# Fitting a minibinder to an Afonbuvirus peptidase

The site on this Afonbuvirus peptidase/signaling protein mixes greasy side chains with charged and polar groups, spread over helices and loops. A binder must cover the former without burying the latter unpartnered. Every binding verdict here comes from calculations on modelled structures, with no experiment behind it.

Target: MDRNELIDKLKPYFKIQELVCPHCYSKFGETSWQFISTELLSTLYVLRTKIFNKPITINTWKAGGQFSQRGLRCNMCQLVKNKSSIYLSAHCLGKAIDFNVKDLDSNAVNNIVRQNAELFEYPIRLEANTDGWSHCDCYVPYNSKEKIVIFTA

Starting binder, 91 residues: MKEVLNLTDREREAILVGQLAIPSDDDKPFVVILTKGKIKVEPPIAYEGNIPKNAINAFVIVDKKIYKVSVEEALKQAKRLGIPPDKIRIV

Structure prediction before any mutation:
Amino acid sequence: MDRNELIDKLKPYFKIQELVCPHCYSKFGETSWQFISTELLSTLYVLRTKIFNKPITINTWKAGGQFSQRGLRCNMCQLVKNKSSIYLSAHCLGKAIDFNVKDLDSNAVNNIVRQNAELFEYPIRLEANTDGWSHCDCYVPYNSKEKIVIFTA
Amino acid sequence: MKEVLNLTDREREAILVGQLAIPSDDDKPFVVILTKGKIKVEPPIAYEGNIPKNAINAFVIVDKKIYKVSVEEALKQAKRLGIPPDKIRIV
């Protein structure tokens, strides 16, 4: 599935402001779709439509909620500008999401994702020991043999 | 200038890394000059009047659109649009 097809397939489920910080949305609006990595677009499609089949909460800031840094981050985001140098996290490269799935804690989310590893086109990482959210990213080595890598931040 | 909607992964990352060096939450225009090589952990340097020898092309970001142009055209547009050198980043 090409990149523009993935974006079109995702638009029924996500508005771009759910995937980017307010600063990126201000600078780019709908063009912000260009900065979500292909790997993350594919992964998000699998999570939303093949695995959980229900809403996934990422950012909520434009709807008046508290979450603004769960997708693409920029240098004006608090989690980025507190660093002493350029911080090239998976979030800053458009390769990461933090999210919730209703009625599932992060351990349950990780277990369900691991049980469905074959559905992912790209290798992914899951963060262990998160409290109140789940983290998934496509920040894996080019030649990773494991579909799902567990890491601790 | 012609808007580009199909960036490569390298071009996407370069624009993201370039804008990370510009401390701004507004929609003011900026420029990223793309060079050969890997994206570095050091902050992209601002344009200082010399075009890098290994420059490939540039991107002008204006009105929420991305334009892929030559470095010379990007610098011409920067003067026309009032983009200061501090908002022209070399990646």
């Amino acid at each position: 599935m090409d990149r523009n097809e993935l974006i079109d397939k995702l638009k029924p489920y996500f508005k771009i402001q759910e995937l980017v910080c307010p600063h990126c949305y201000s600078k780019f609006g709908e063009t912000s779709w260009q900065f979500i990595s292909t790997e993350l677009l594919s992964t998000l499609y699998v999570l939303r439509t093949k695995i959980f089949n229900k809403p996934i909460t990422i950012n909520t800031w434009k709807a008046g909620g508290q979450f603004s840094q769960r997708g693409l981050r920029c240098n004006m985001c608090q989690l980025v500008k507190n660093k002493s140098s350029i911080y090239l996290s998976a979030h800053c490269l458009g390769k990461a999401i933090d999210f919730n799935v209703k009625d599932l804690d992060s351990n349950a989310v990780n277990n369900i994702v691991r049980q469905n590893a074959e559905l992912f086109e790209y290798p992914i990482r899951l963060e262990a020991n998160t409290d109140g959210w789940s983290h998934c990213d496509c920040y894996v080595p080019y030649n990773s043999k494991e579909k799902i890598v567990i890491f601790t931040a | 200038m012609k808007e580009v909607l199909n960036l490569t992964d390298r071009e996407r990352e370069a624009i993201l890394v370039g804008q990370l060096a510009i401390p701004s939450d507004d929609d003011k225009p900026f420029v990223v000059i793309l060079t050969k090589g890997k994206i570095k952990v050091e902050p992209p340097i601002a344009y200082e009047g010399n075009i890098p020898k290994n420059a490939i092309n540039a991107f002008v970001i204006v009105d929420k659109k991305i334009y892929k142009v030559s470095v010379e055209e990007a610098l011409k547009q920067a003067k026309r649009l009032g983009i200061p050198p501090d908002k022209i980043r070399i990646v």

Each variant is built on the running best and compared with it. Substituted residues always belong to the binder.

## L20H+S24V

Problem: L20, in the first helix, packs against target C74 and N75, while loop residue S24 grazes the target. What do histidine and valine change?

Solution: The pair is predicted to be harmless but no help, and is dropped. H20 trades target C74 for L88 and C92, and V24 meets target M76. Binder E13 loses its salt bridge to target K95, so gains and losses may cancel.

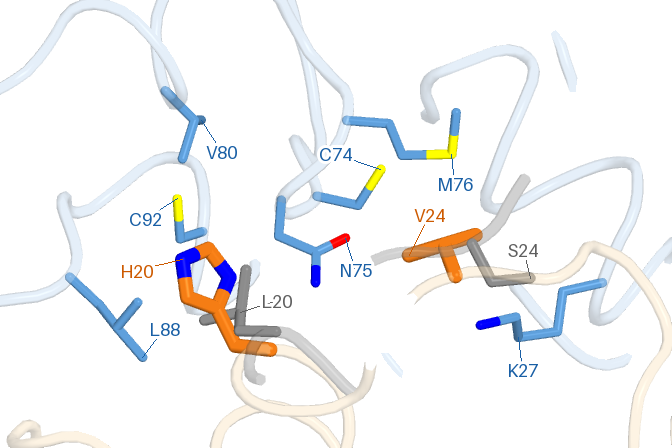
L20H+S24V near target C74, N75 and M76, with old side chains gray, new ones orange and target residues blue. The close-ups each come from a single predicted structure, whose polar contacts are dashed; some don't hold up in repeat predictions, and the text doesn't count them.

## D26F

Problem: Loop residue D26 only brushes target K27. Does an aromatic ring matter here?

Solution: Predicted binding is about the same, so aspartate stays. F26 lies against target H23, C24, K27, C74 and M76, yet the added contact brings no clear advantage.

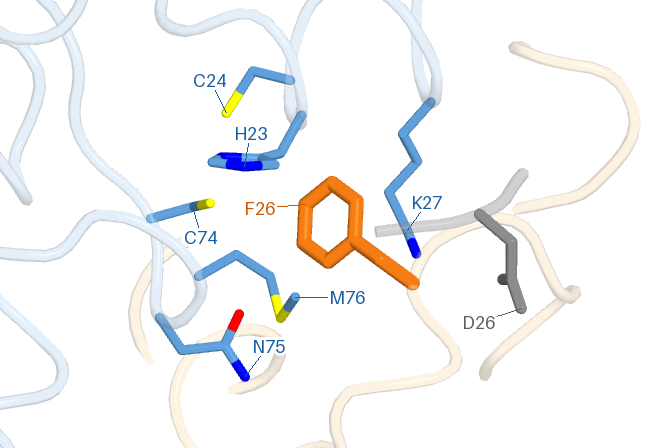
D26F with target H23, C24, K27 and M76.

## S24N+I61Y

Problem: S24 has little contact, and I61, on the second strand, rests on target F28. How do asparagine and tyrosine fare?

Solution: The calculation strongly disfavors them. N24 remains peripheral, while Y61 hydrogen-bonds to the backbone of target K27. Binder K64 and I66 lose packing on target F28 and T31, respectively, perhaps displaced by the larger ring.

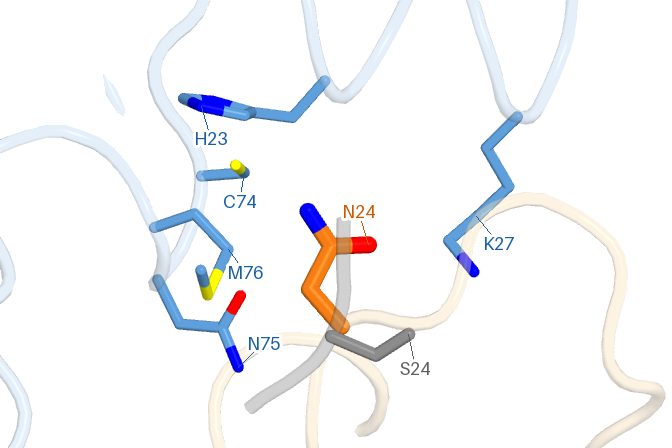
S24N beside target K27, N75 and M76.

## R12D+D26I

Problem: R12, in the first helix, packs on target R3 and Q34 and bonds to the Q34 backbone, while D26 hardly engages. What follows from reversing one charge and removing another?

Solution: This variant is far inferior by the score. It yields no reliable pose, so its contacts cannot be read. Losing arginine's reach is a plausible but unproven cause.

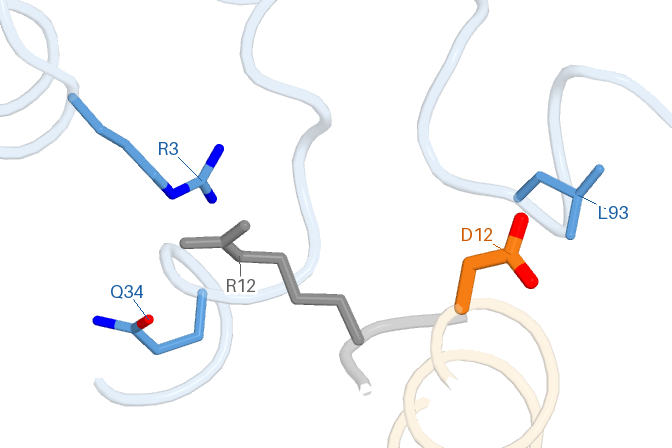
R12D laid onto the earlier design's pose, with target R3, Q34 and L93.

## R12K+L20G

Problem: Can lysine stand in for R12 at target Q34, while glycine replaces L20 at target C74 and N75?

Solution: Predicted binding is weaker. K12 touches target F35 but loses the Q34 hydrogen bond, and G20 gives up both its packing and its backbone bond to target N75. Either loss could be responsible.

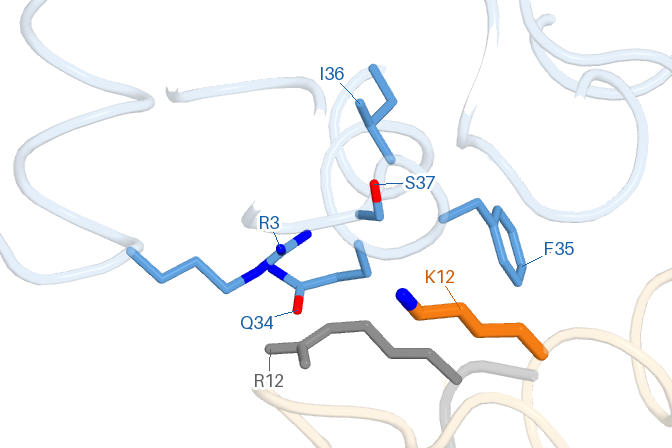
R12K with target R3, Q34 and F35.

## L16M+S24I

Problem: Helix residue L16 sits against target F35, L72 and L93, while S24 skims the surface. What do methionine and isoleucine offer?

Solution: The pair is predicted to be harmful. I24 gains target C74 and M76, but M16 loses target L93. Branched leucine may fill this hydrophobic patch better.

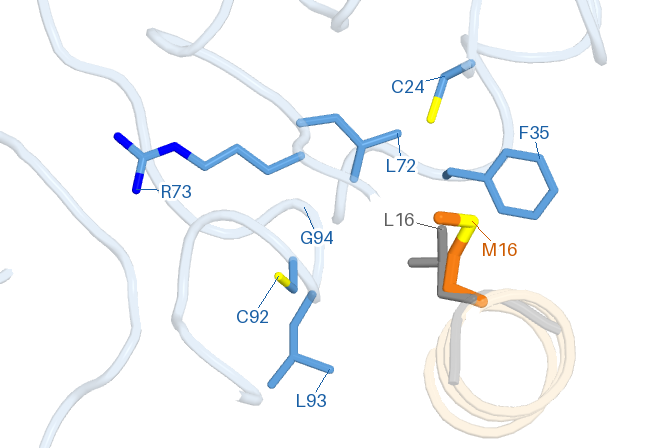
L16M among target F35, L72 and L93.

## P23L+D26Q

Problem: Loop residue P23 grazes target N75 and M76, as D26 does target K27. How do leucine and glutamine compare?

Solution: The calculation disfavors this variant. Both new residues stay marginal, and binder D27 gains a bond to target S26, so contacts do not explain the result. Proline may help shape the loop.

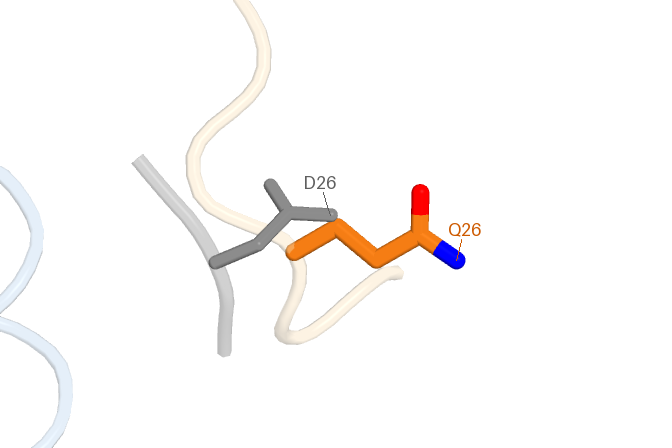
D26Q, with no target residue close enough to draw.

## L20N+D27N

Problem: L20 packs on target C74 and N75, and loop residue D27 lightly touches target S26 and K27. What happens with asparagine at both?

Solution: Predicted binding is stronger, making this the running best. N20 keeps its backbone bond to target N75 and adds a side-chain bond to that residue's backbone. N27 bonds to target S26. The amides probably suit these polar partners, though their contributions cannot be separated.

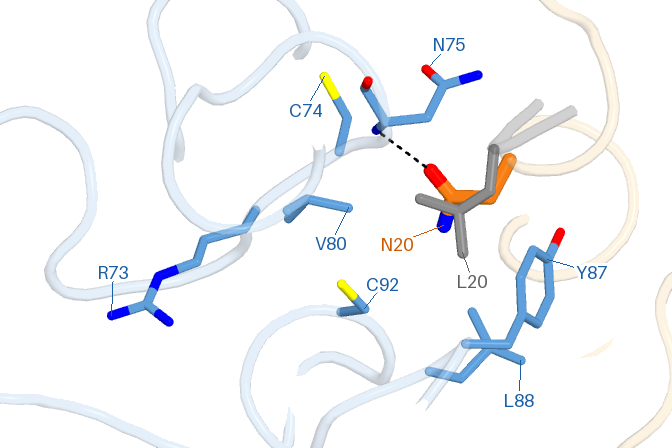
L20N with target C74, N75 and L88.

## L7K+P44M

Problem: Loop residue L7 brushes target Q34 and F35, and loop residue P44 has no lasting contact. What is the effect of lysine and methionine?

Solution: They are predicted to destabilize the complex greatly. Neither gains a partner, and binder L5 loses its backbone bond to target Q34. The old residues may support the binder's own shape.

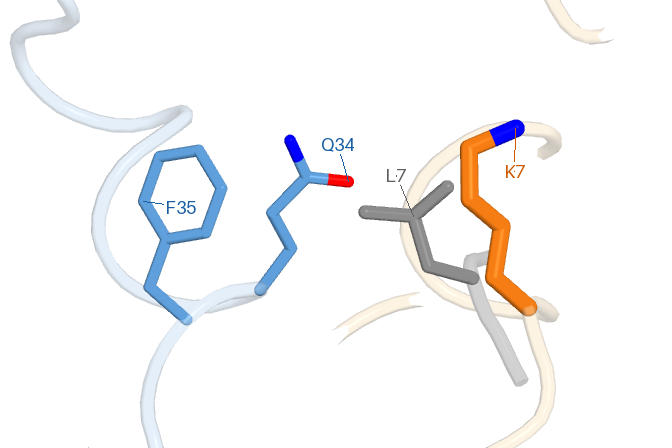
L7K near target Q34 and F35.

## D9E

Problem: D9, in the first helix, lies near the like-charged target E39. What does a longer acid do?

Solution: By the score, it makes no real difference, and D9 remains. E9 reaches a salt bridge with target K95 but is still near E39, so repulsion may limit the benefit.

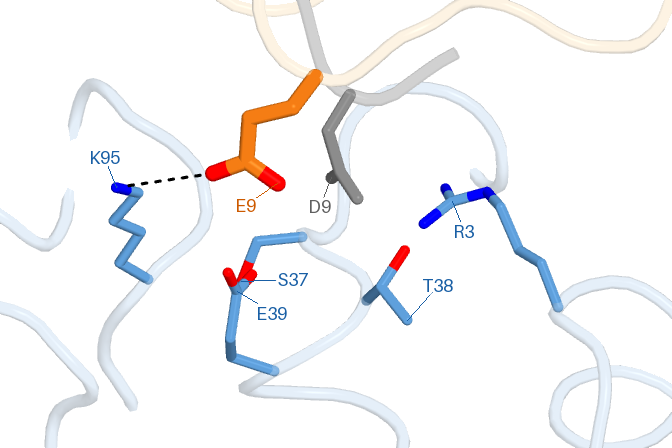
D9E with target E39 and K95.

## D9N+L16M

Problem: Suppose D9, beside target E39, loses its charge, and L16, on target F35, L72 and L93, becomes methionine. What results?

Solution: Predicted binding is much weaker. N9 hydrogen-bonds to target E39, but M16 again lacks target L93. That repeated loss casts suspicion on methionine, although it is never tested alone.

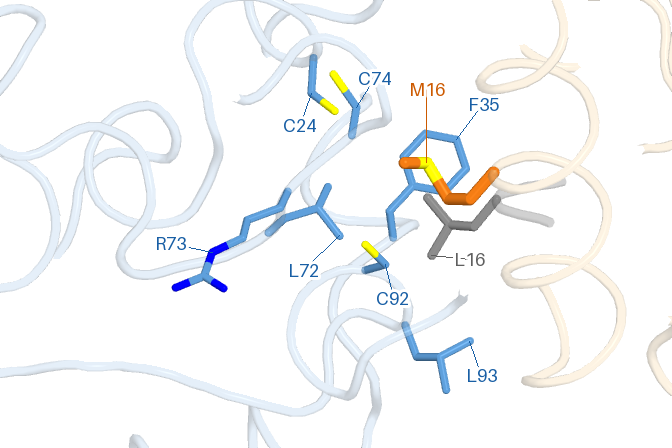
L16M with target F35, L72, C92 and L93.

## A21G+P43K

Problem: In the running best, neither helix residue A21 nor loop residue P43 touches the target consistently. Do glycine and lysine alter anything?

Solution: The variant is inferior by the score. The pose shifts, binder L16 leaves target L93, and binder N20 loses both bonds to target N75. Added backbone flexibility may be the cause.

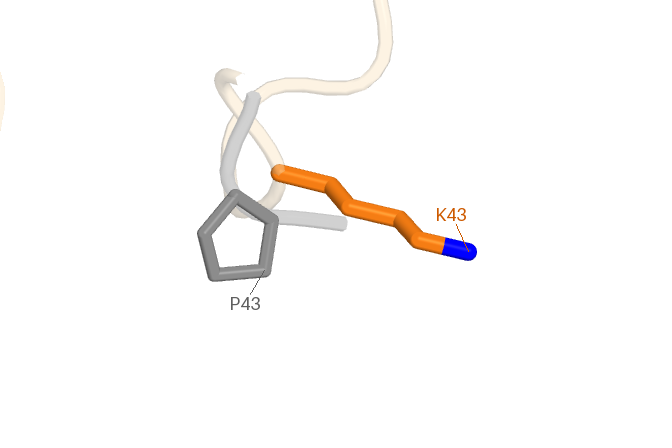
P43K, with the old binder laid onto the new pose and no target residue near enough to draw.

## Q19W

Problem: Helix residue Q19 now only skims target K27, C74 and N75. How is tryptophan received?

Solution: It is favored by the calculation and joins the running best. W19 packs against target C24, K27, F28 and C74, while binder K28 and F30 gain contacts with target K27. The broad indole ring probably covers nonpolar surface that glutamine leaves exposed.

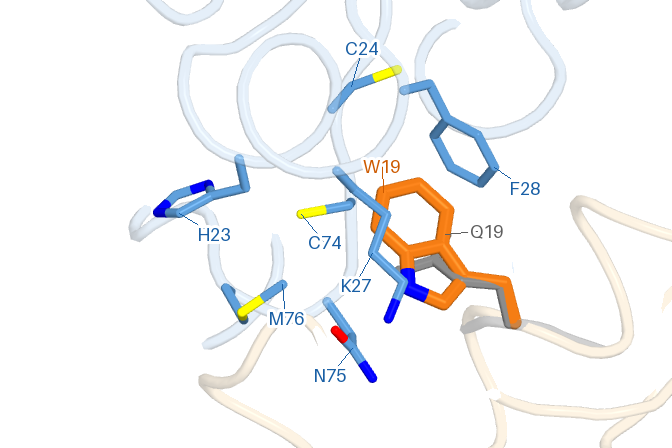
Q19W with target C24, K27, F28 and C74.

## D26W

Problem: D26 still just grazes target K27. What does tryptophan do at this loop position?

Solution: The substitution is predicted to be harmful. W26 finds no stable contact, unlike the earlier phenylalanine. Binder W19 may already occupy the surface that ring used.

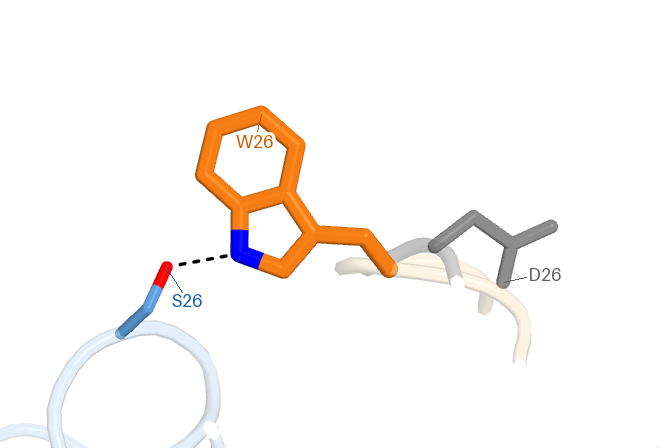
D26W near target S26.

## L5K+N6L

Problem: Loop residues L5 and N6 now make only glancing contact with target N4 and Q34. What comes of lysine and leucine?

Solution: The pair is predicted to stabilize the complex and is carried forward. The K5 backbone bonds to target N4 and Q34, and L6 packs on target R3 and N4. Together they seem to seat this segment more closely.

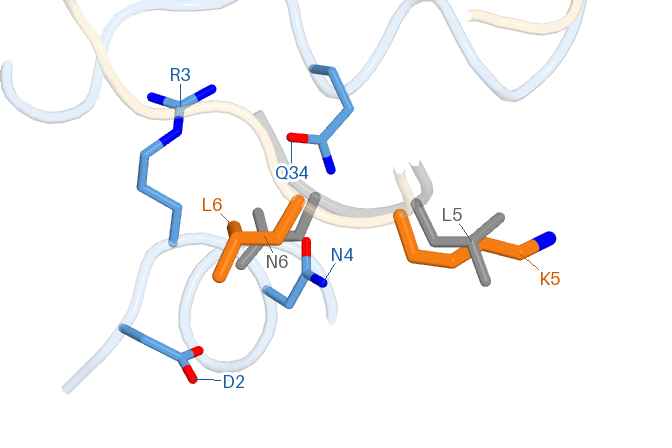
L5K+N6L with target R3, N4 and Q34.

## F30R

Problem: F30, on the first strand, lies against target K27 and F28. How does arginine compare?

Solution: It is far inferior by the score. R30 gives up that packing and puts positive charge near target K27, both likely costs. Farther away, binder V17 loses its backbone bond to target Y87.

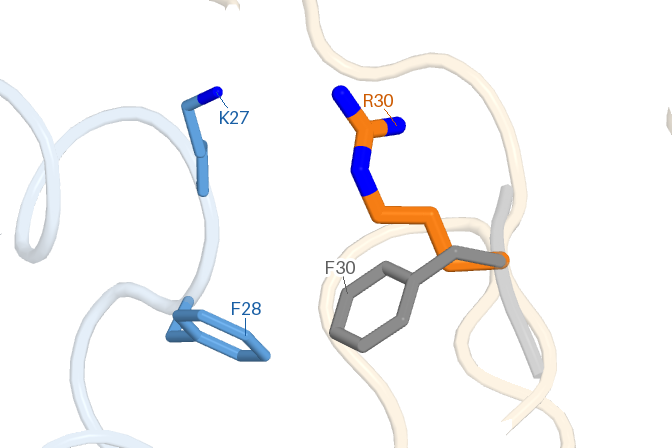
F30R beside target K27 and F28.

## A21L+P23N

Problem: The A21 backbone now bonds to target Y87, and P23 brushes target N75. What do leucine and asparagine bring?

Solution: Predicted binding is weaker. L21 reaches target I86 and N23 stays peripheral, but binder positions 17 and 21 lose their backbone bonds to target Y87. Added bulk or a looser loop may disturb the helix end.

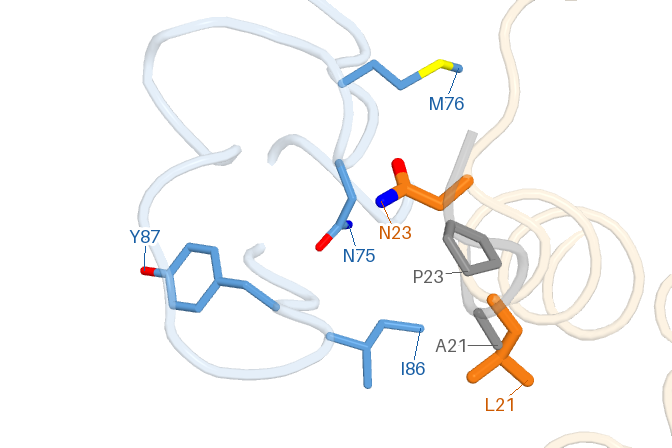
A21L+P23N with target N75, M76, I86 and Y87.

## What the target wants

The best design carries L5K+N6L+Q19W+L20N+D27N. It is far superior to the start by the score, and its interface is predicted with confidence.

Final binder: MKEVKLLTDREREAILVGWNAIPSDDNKPFVVILTKGKIKVEPPIAYEGNIPKNAINAFVIVDKKIYKVSVEEALKQAKRLGIPPDKIRIV

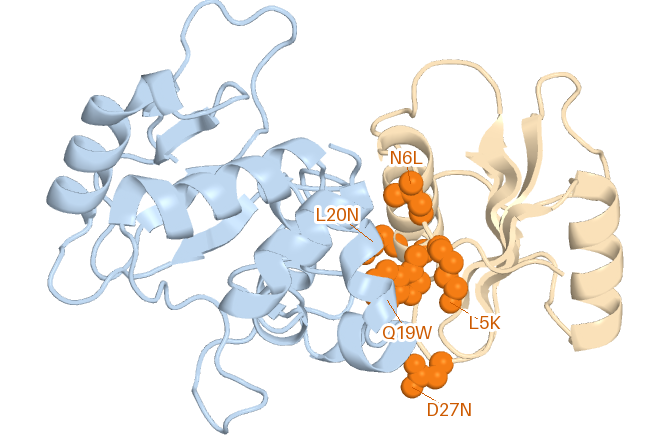
The final complex, with the target pale blue, the binder pale orange and changed side chains as orange spheres.

The predictions favor a hydrophobic core built on the binder's first helix and strands. Binder I15 and L16 cover target F35, with leucine also reaching target L72 and L93. Aromatic W19 and F30 lie against target K27 and F28, the two positions where single substitutions clearly support a ring. Binder I61 and I66 extend the packing over target F28, T31 and F35.

Around that core, the calculation favors hydrogen bonds: binder R12 to the target backbone at F35 and L93, asparagines 20 and 27 to target N75 and S26, and the binder's backbone to target Q34 and Y87. K5 and L6 fit beside target R3 and N4. These preferences rest on paired substitutions or modelled contacts, so individual credit is uncertain.

The predictions argue against arginine at 30 and tryptophan at 26. More tentatively, they discourage methionine at 16, tyrosine at 61, and replacing L7, R12, A21 or prolines 23, 43 and 44. Extra contacts from positions 24 and 26 bring no computed gain in these variants.